Side-chain chemistry at a nanobody interface with ribosome-binding factor A

A protein surface that mixes greasy side chains, charges and exposed backbone poses an awkward problem, since a binder has to cover the hydrophobic parts without leaving polar groups cut off from water and unpaired. The site considered here, on bacterial ribosome-binding factor A, was such a surface, built from helices, loops and a stretch of strand. The binder was a nanobody. All structures and changes in binding were computed, and none was measured in the lab.

Target sequence: MQGKRTERVASLLQMELGTLILELIKDPRLGFVTVMHVKITPDLKSAVVFISVMGDKKKKEETLKVLERAAGFLQHEVGLAIKMRYTPKLQFELDDSLDKDFEIGQVMRKIEEKDKPA

Starting nanobody sequence: EVKLVESGGGLVQPGGSLRLSCAASGFTSPPIIMGWYRQTPGKQRDLVADIRLDGTINYGDSVKGRFTISRDNTKNTVYLQMNSLKPEDTAVYYCAAASRGSAGSAYWGQGTQVTVSS

Folding the sequences together gives this model.
């Protein structure tokens, strides 16, 4: 029972932060940012947010710096959005290895545009 | 079902122009961000341009001054006017859009080929 709380909070953070970053962070250097997953400590005080950023290394580092500067603001906003009493402190990290695999082998494989076998 | 349909690609001589269009359907609210990425074989997708619902625009460095992005929010359609095309602009151009509730994850079109060659 208690062991699933951190997973549920991590999933909520993933969904809401992805939207909030796109809506609220208006820096023109911020490209498409996807929240890939969130790891949260059992006491719910800290979370590491793994992000995917399209672009070269410089673009990825610039985006990471923008998000790091906005971490406190995003912590506050996501706390309001998911109505948590105690919102984890956010740290952002790049998830580059999954981007490379994702681009080459996964969802981009597409369903060939048959779009619906169903 | 969310669907992105690109059009306007083709073969053009250096110095020529093309206009790409991408119509988005199936979104319950207007996408927060729409844009264009391009990919050459063996390389990652690079940002060409994106535009947010509030009109904020971001361009890739290699296309700034030559390409113009715009969007029609009533039709959920994004356009890319490409002028002064160079052989280096040859790529598959992908439309992308993201809205609330997808963790910042983008929906992608099938891509349209742009070839700049004598």
């Amino acid at each position: 029972m208690q062991g699933k709380r951190t997973e549920r909070v991590a999933s909520l953070l993933q969904m809401e932060l992805g939207t909030l970053i796109l809506e609220l962070i208006k820096d023109p250097r911020l490209g498409f940012v996807t929240v890939m997953h969130v790891k949260i400590t059992p006491d719910l005080k800290s979370a590491v947010v793994f992000i995917s950023v399209m672009g070269d290394k410089k673009k990825k580092e610039e985006t990471l710096k923008v998000l790091e500067r906005a971490a406190g603001f995003l912590q506050h906003e996501v706390g309001l959005a998911i109505k948590m009493r105690y919102t984890p402190k956010l740290q952002f990290e790049l998830d580059d290895s999954l981007d490379k695999d994702f681009e080459i082998g996964q969802v981009m494989r597409k369903i060939e545009e048959k779009d619906k076998p169903a | 079902e969310v669907k992105l349909v690109e059009s306007g690609g083709g073969l053009v001589q250096p110095g020529g122009s093309l206009r790409l269009s991408c119509a988005a359907s199936g979104f319950t609210s207007p996408p927060i961000i729409m844009g264009w990425y391009r990919q050459t074989p063996g390389k990652q997708r690079d940002l060409v341009a994106d535009i947010r619902l509030d009109g904020t625009i971001n361009y890739g460095d290699s296309v700034k001054g030559r390409f113009t992005i715009s969007r029609d929010n009533t039709k959920n359609t994004v356009y890319l006017q490409m002028n002064s095309l160079k052989p280096e602009d040859t790529a598959v151009y992908y439309c992308a859009a993201a809205s609330r509730g997808s963790a910042g994850s983008a929906y992608w079109g099938q891509g349209t080929q742009v070839t700049v060659s004598s």

Residues were numbered sequentially along each chain rather than by an antibody scheme. Each mutant was made from, and compared with, the best design so far, called the parent.

With R52N introduced into CDR2, the predicted affinity of the binder for the target fell sharply. Arg52 had donated a hydrogen bond to the backbone of target Leu22, whereas the mutant could not be placed on the target with confidence. Asparagine can also donate hydrogen bonds, but it was probably too short to span the gap.

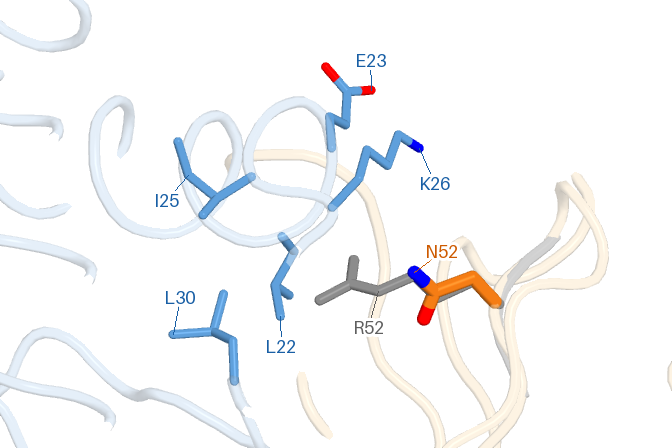
R52N, overlaid on the parent's pose near target Leu22, Ile25 and Leu30, with the old side chain in gray, the new one in orange and target residues in blue. Dashes in these pictures mark polar contacts in a single prediction; the discussion ignores those that don't recur across predictions.

With I32K in place in CDR1, modelled binding was far weaker than for the parent. Ile32 had rested against Leu22 and Glu23 on a target helix. A lysine might have been expected to pair with the glutamate, but no reliable complex emerged, perhaps because a charged group made a poor cover for the leucine.

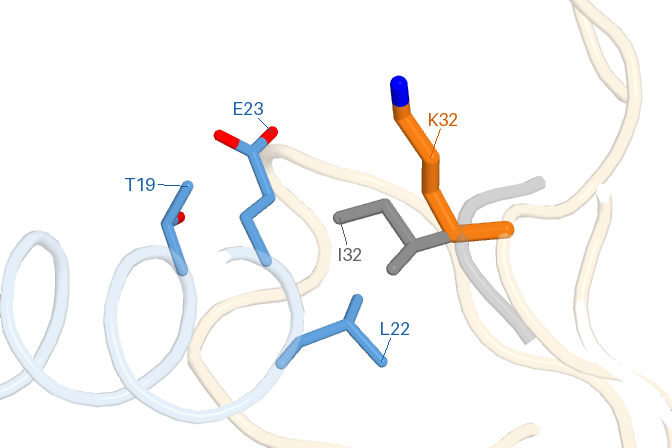
I32K beside target Thr19, Leu22 and Glu23.

Carrying G104I in CDR3, the computed complex appeared much less stable than the parent's. The backbone of Gly104 had hydrogen-bonded to target Thr34, and the mutant's position was uncertain. Glycine permits close approaches and unusual backbone angles, either of which a β-branched isoleucine could have prevented.

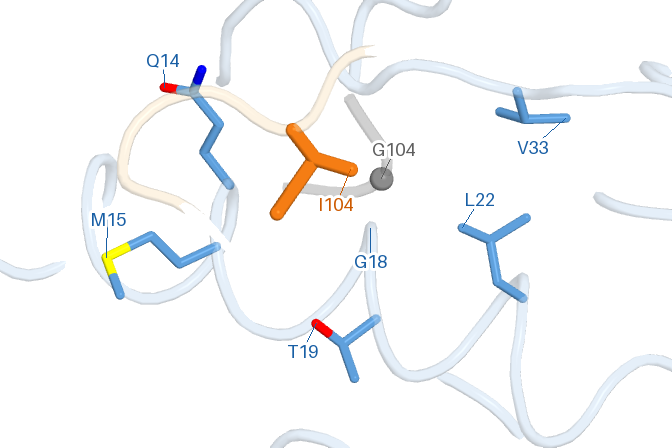
G104I with target Gln14, Met15, Gly18, Leu22 and Val33.

I32T, compared with the parent, was predicted to reduce affinity greatly. No dependable arrangement replaced the one in which Ile32 met target Leu22 and Glu23. Threonine keeps the branching of isoleucine but is smaller and more polar, which suggested that branching could not stand in for hydrocarbon surface.

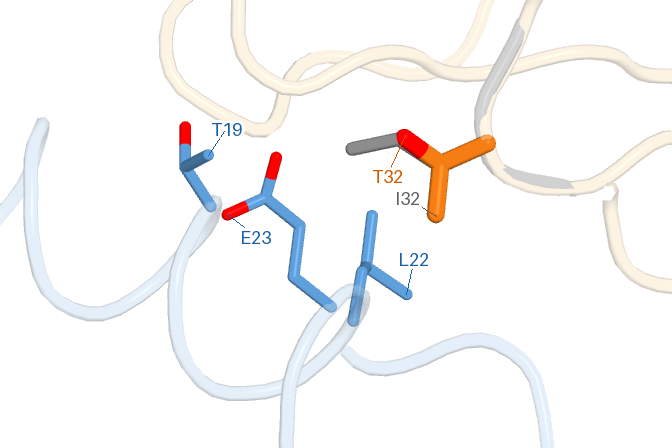
I32T, overlaid on the parent's pose, beside target Thr19, Leu22 and Glu23.

With I32L introduced, predicted affinity held steady. Leu32 still lay against target Glu23, although the contact with target Leu22 dropped away. An aliphatic side chain of the same size was apparently acceptable, but it brought no clear advantage, and the parent was retained.

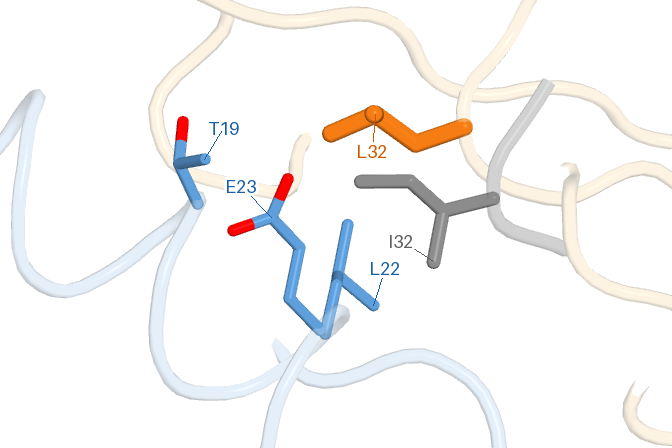
I32L near target Thr19, Leu22 and Glu23.

With R100S in place in CDR3, computed binding was about the same as for the parent. Arg100 had leaned on target Thr19 and formed a salt bridge with target Glu23, while Ser100 touched that glutamate and hydrogen-bonded to it. Farther along the loop, binder Ala103 lost its contacts with target Gln14 and Val35, and binder Gly104 its bond to target Thr34. The contacts did not explain why these losses cost so little. The edit was not kept.

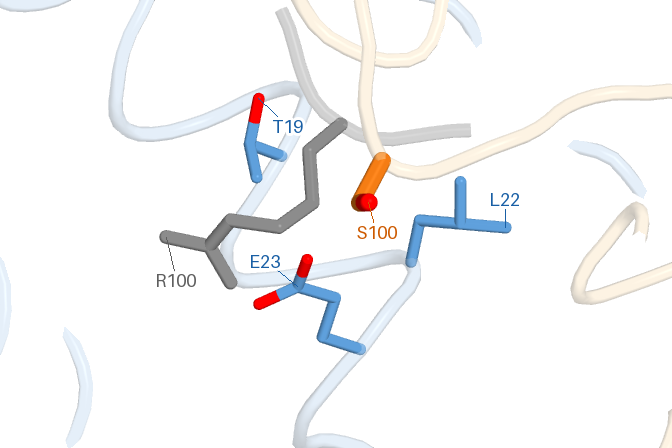
R100S with target Thr19, Leu22 and Glu23.

Carrying I32Y, the modelled complex appeared far less stable than the parent's. Where isoleucine had fitted against target Leu22 and Glu23, tyrosine gave no convincing bound structure. Its rigid ring and hydroxyl were probably too bulky or too polar, consistent with a preference for a medium-sized aliphatic residue here.

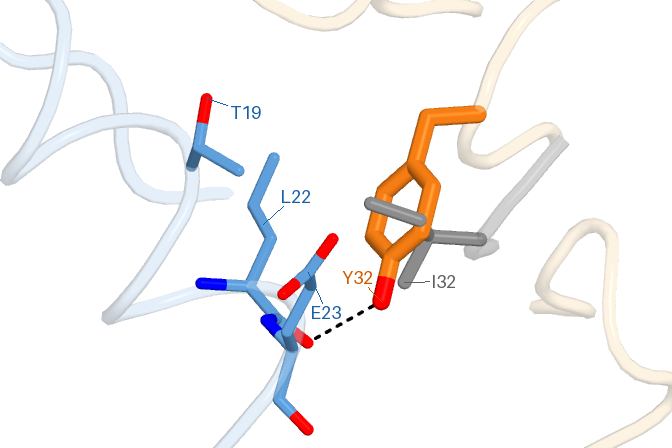
I32Y next to target Thr19, Leu22 and Glu23.

R52K, compared with the parent, was predicted to enhance affinity. Lys52 kept the hydrogen bond to the backbone of target Leu22 and added one to that of Ile25. A compact ammonium group on a long, flexible chain may have suited these carbonyls better than the flat tip of arginine, while keeping the reach that asparagine lacked. Elsewhere, binder Ile33 met target Gly31, binder Asp50 met target Phe32, and binder Asp61 formed a salt bridge with target Lys58. Binder Tyr37 gave up its hydrogen bond to the target's Phe32 backbone, and binder Trp108 left target Met54. This mutant became the parent.

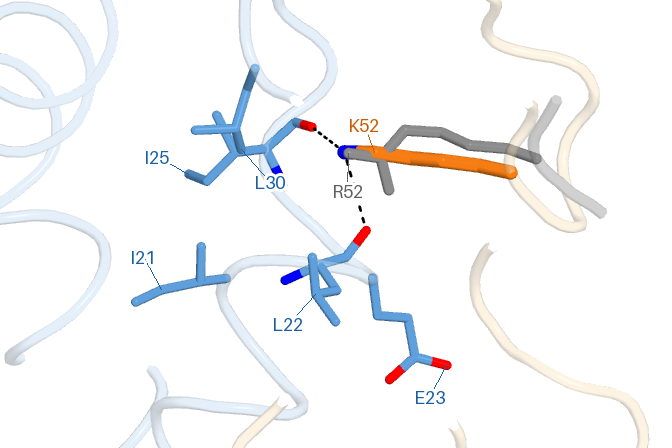
R52K among target Ile21, Leu22, Glu23, Ile25 and Leu30.

With A97L and A103L introduced together in CDR3, predicted affinity dropped steeply. Ala97 had only grazed target Phe32, whereas Ala103 had nestled against target Gln14 and Met15 and shared a backbone hydrogen bond with target Val35. The mutant had no well-defined position. A larger residue at 103 could have held the backbones apart, but the effects of the two edits could not be separated.

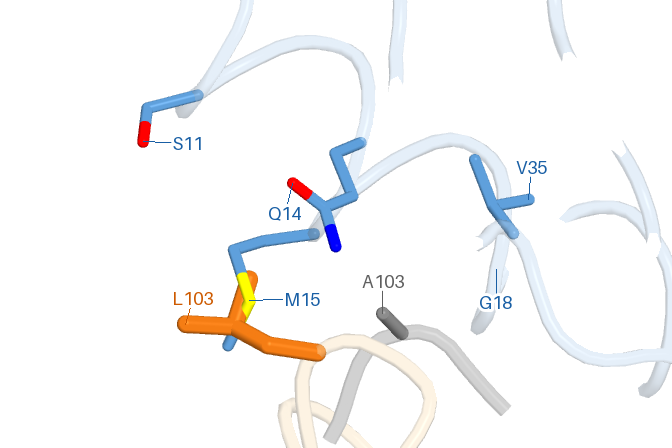
A103L, overlaid on the parent's pose, with target Ser11, Gln14, Met15 and Val35.

With A96I in place in CDR3, expected binding was much weaker than for the parent. The methyl group of Ala96 had sat against the ring of target Phe32, and no trustworthy complex was obtained with isoleucine. Added hydrocarbon helps only where there is room for it, and here it probably took space that the ring needed.

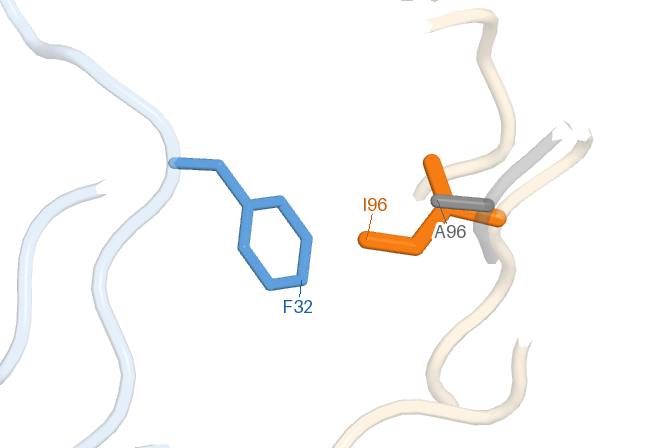
A96I beside target Phe32.

Carrying D50F and Y59D in CDR2, the predicted complex appeared far less stable than the parent's. Asp50 had lain against target Phe32, but Phe50 only brushed that ring and target Leu30. Tyr59 had been in marginal contact with target Lys59, and Asp59 found no lasting partner despite its complementary charge. Binder Trp108 regained target Met54, while binder Ile33 lost target Gly31 and binder Gly101 lost its bond to target Thr19. Neither the aromatic pairing nor the salt bridge materialized, although neither edit could be blamed alone.

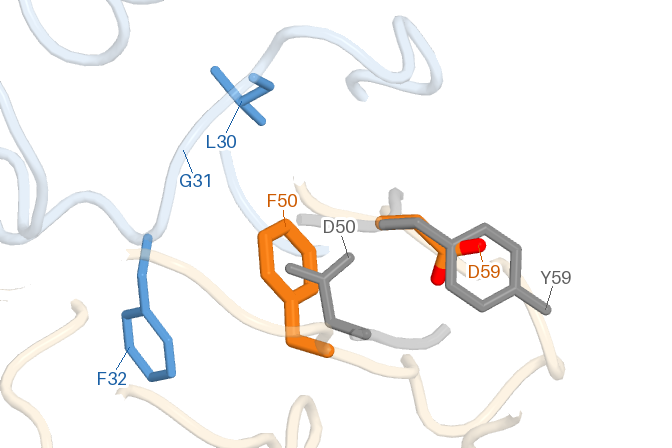
The D50F and Y59D mutant near target Leu30, Gly31 and Phe32.

G101P in CDR3, compared with the parent, was predicted to reduce affinity severely. Gly101 had used its backbone to hydrogen-bond to target Thr19, and the mutant could not be positioned reliably. Proline lacks an amide hydrogen and restricts backbone rotation, so it may have removed the bond, reshaped the loop or both.

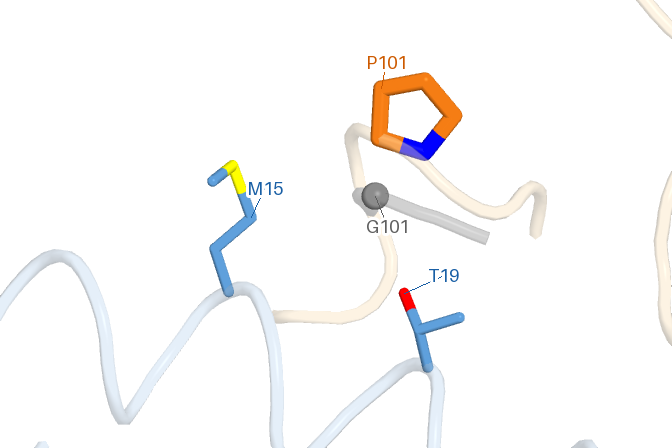
G101P with target Met15 and Thr19.

With A96S introduced, computed affinity fell. Unlike alanine, Ser96 made no persistent contact with target Phe32. Binder Asp50 also lost that ring and binder Ile33 lost target Gly31, although binder Trp108 returned to target Met54. Together with the larger penalty for isoleucine, this suggested that position 96 needed to be both small and nonpolar.

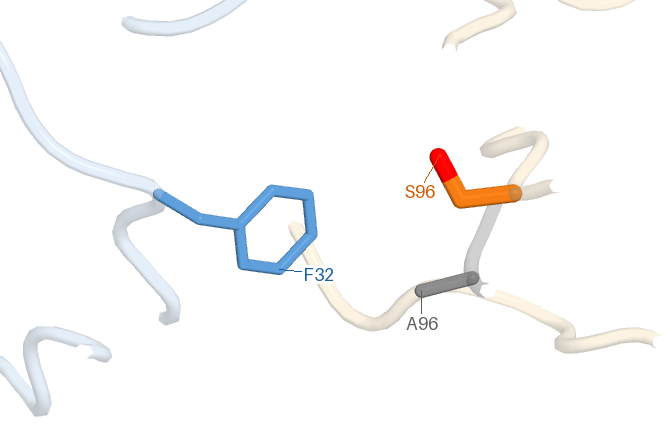
A96S next to target Phe32.

With G35V in place in CDR1, predicted binding was far weaker than for the parent. Gly35 had been just within reach of target Phe32, and the valine mutant gave no credible binding mode. A residue that makes little contact can still matter by leaving space, and this glycine probably left room for the target's ring.

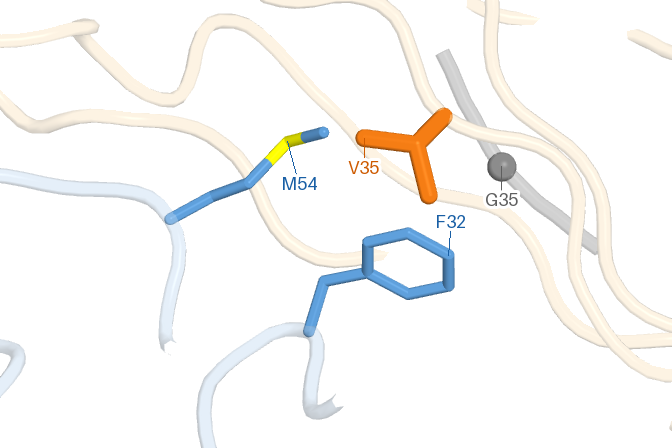
G35V with target Phe32 and Met54.

Carrying D54Q in CDR2 and A103V in CDR3, the computed complex appeared much less stable than the parent's. Asp54 had formed a salt bridge with target Lys26, and Ala103 had fitted beside target Gln14, Met15 and Val35. The new contacts were too uncertain to interpret. Loss of the negative charge, crowding by valine or both could have been responsible.

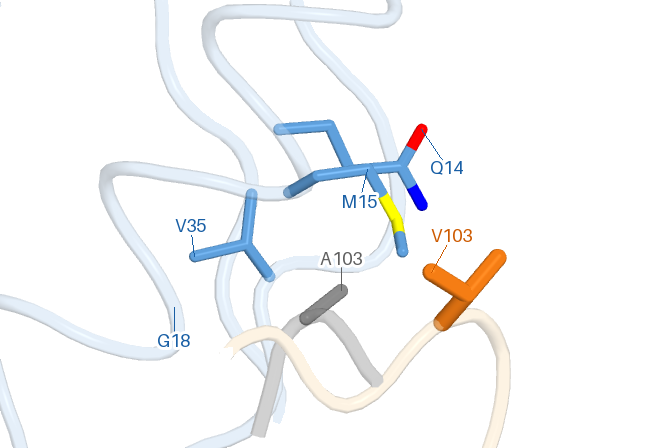
A103V, overlaid on the parent's pose, among target Gln14, Met15, Gly18 and Val35.

I32L with A106P, compared with the parent, was predicted to enhance affinity greatly. Leu32 covered target Thr19 as well as Leu22 and Glu23, and Pro106 in CDR3 lay against target Phe32 as alanine had. Binder Lys52 traded its backbone partner at target Leu22 for target Leu30, against which it also settled, and binder Trp108 recovered target Met54. Proline may have stiffened the loop while offering a nonpolar ring to the phenylalanine. I32L alone had been neutral, but in an earlier parent, so the gain could not be assigned firmly to proline. Both edits passed into the new parent.

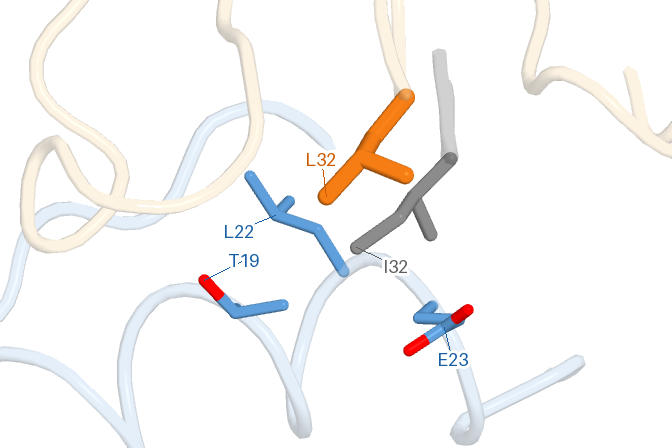
I32L alongside target Thr19, Leu22 and Glu23.

With N58G introduced into CDR2, predicted affinity rose. Asn58 had rested on target Pro28 and hydrogen-bonded to target Lys59, whereas Gly58 only skimmed Pro28. The contacts therefore did not account for the gain, and relief of local strain was no more than a possibility. This mutant became the parent.

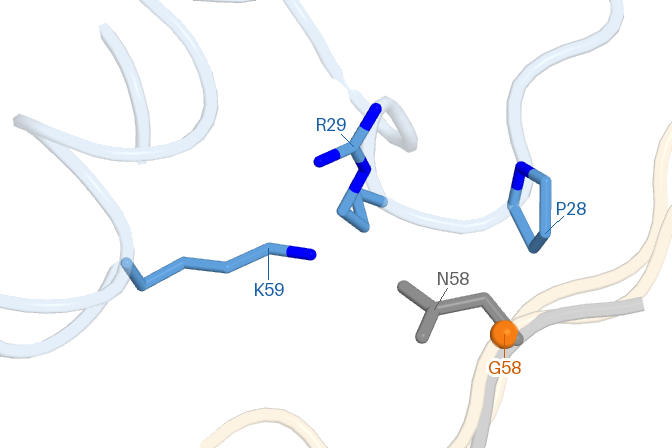
N58G near target Pro28, Arg29 and Lys59.

With A103I and P106M in place, modelled binding was far weaker than for the parent. Ala103 had lain by target Gln14, Met15 and Val35, and Pro106 against target Phe32, but the mutant's placement was unreliable. Crowding at 103 and a looser backbone at 106 were both plausible causes. Every mutant that enlarged Ala103 had fared badly, though each also carried another edit.

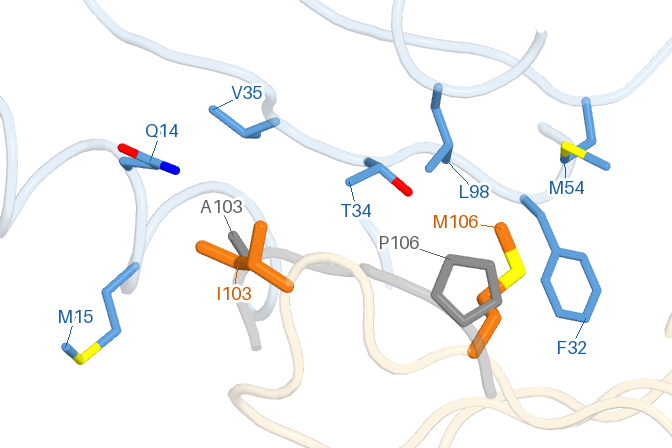
A103I and P106M with target Gln14, Met15, Phe32, Val35 and Met54.

The best design of the series carried I32L, R52K, N58G and A106P. It was predicted to bind far better than the starting nanobody, and its interface was modelled with confidence.

Final nanobody sequence: EVKLVESGGGLVQPGGSLRLSCAASGFTSPPLIMGWYRQTPGKQRDLVADIKLDGTIGYGDSVKGRFTISRDNTKNTVYLQMNSLKPEDTAVYYCAAASRGSAGSPYWGQGTQVTVSS

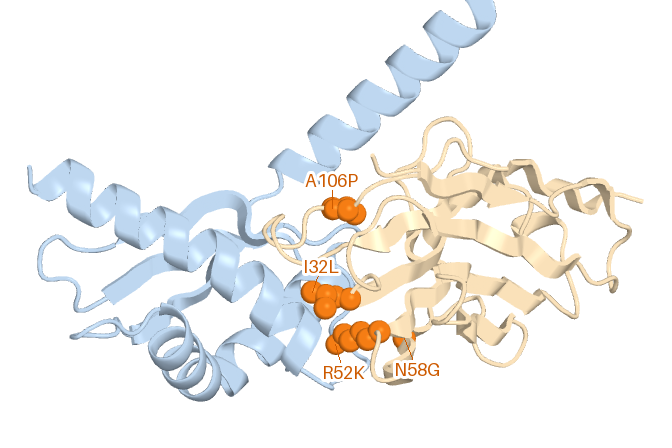
The whole final complex, with the target in pale blue, the binder in pale orange and the side chains that differ from the start as orange spheres.

Taken together, the predictions favored a binder that surrounded target Phe32 without crowding it. Binder Ile33, Tyr37, Asp50, Ala96, Ala98 and Pro106 lined that ring, with a small nonpolar residue preferred at 96 and glycine at nearby 35. Along the target helix, they favored leucine or isoleucine at binder position 32, and for the exposed backbone of target Ile25 and Leu30, a long, flexible donor at 52, best supplied by lysine. Binder Ala103 and Gly104 brought the CDR3 backbone up to target Val35 and Thr34 and appeared best left small. Framework residues Tyr37, Arg45 and Trp108 covered target Met54, although they were never varied. Binder position 100 accepted either arginine or serine opposite target Glu23, and 58 did better as glycine than as asparagine.

The predictions argued against a charged, polar or aromatic residue at binder position 32, a short side chain at 52, a hydroxyl at 96, and added bulk at 35, 96, 104 and probably 103. Proline depended on its place in the loop, belonging to the best design at 106 but being strongly disfavored at 101.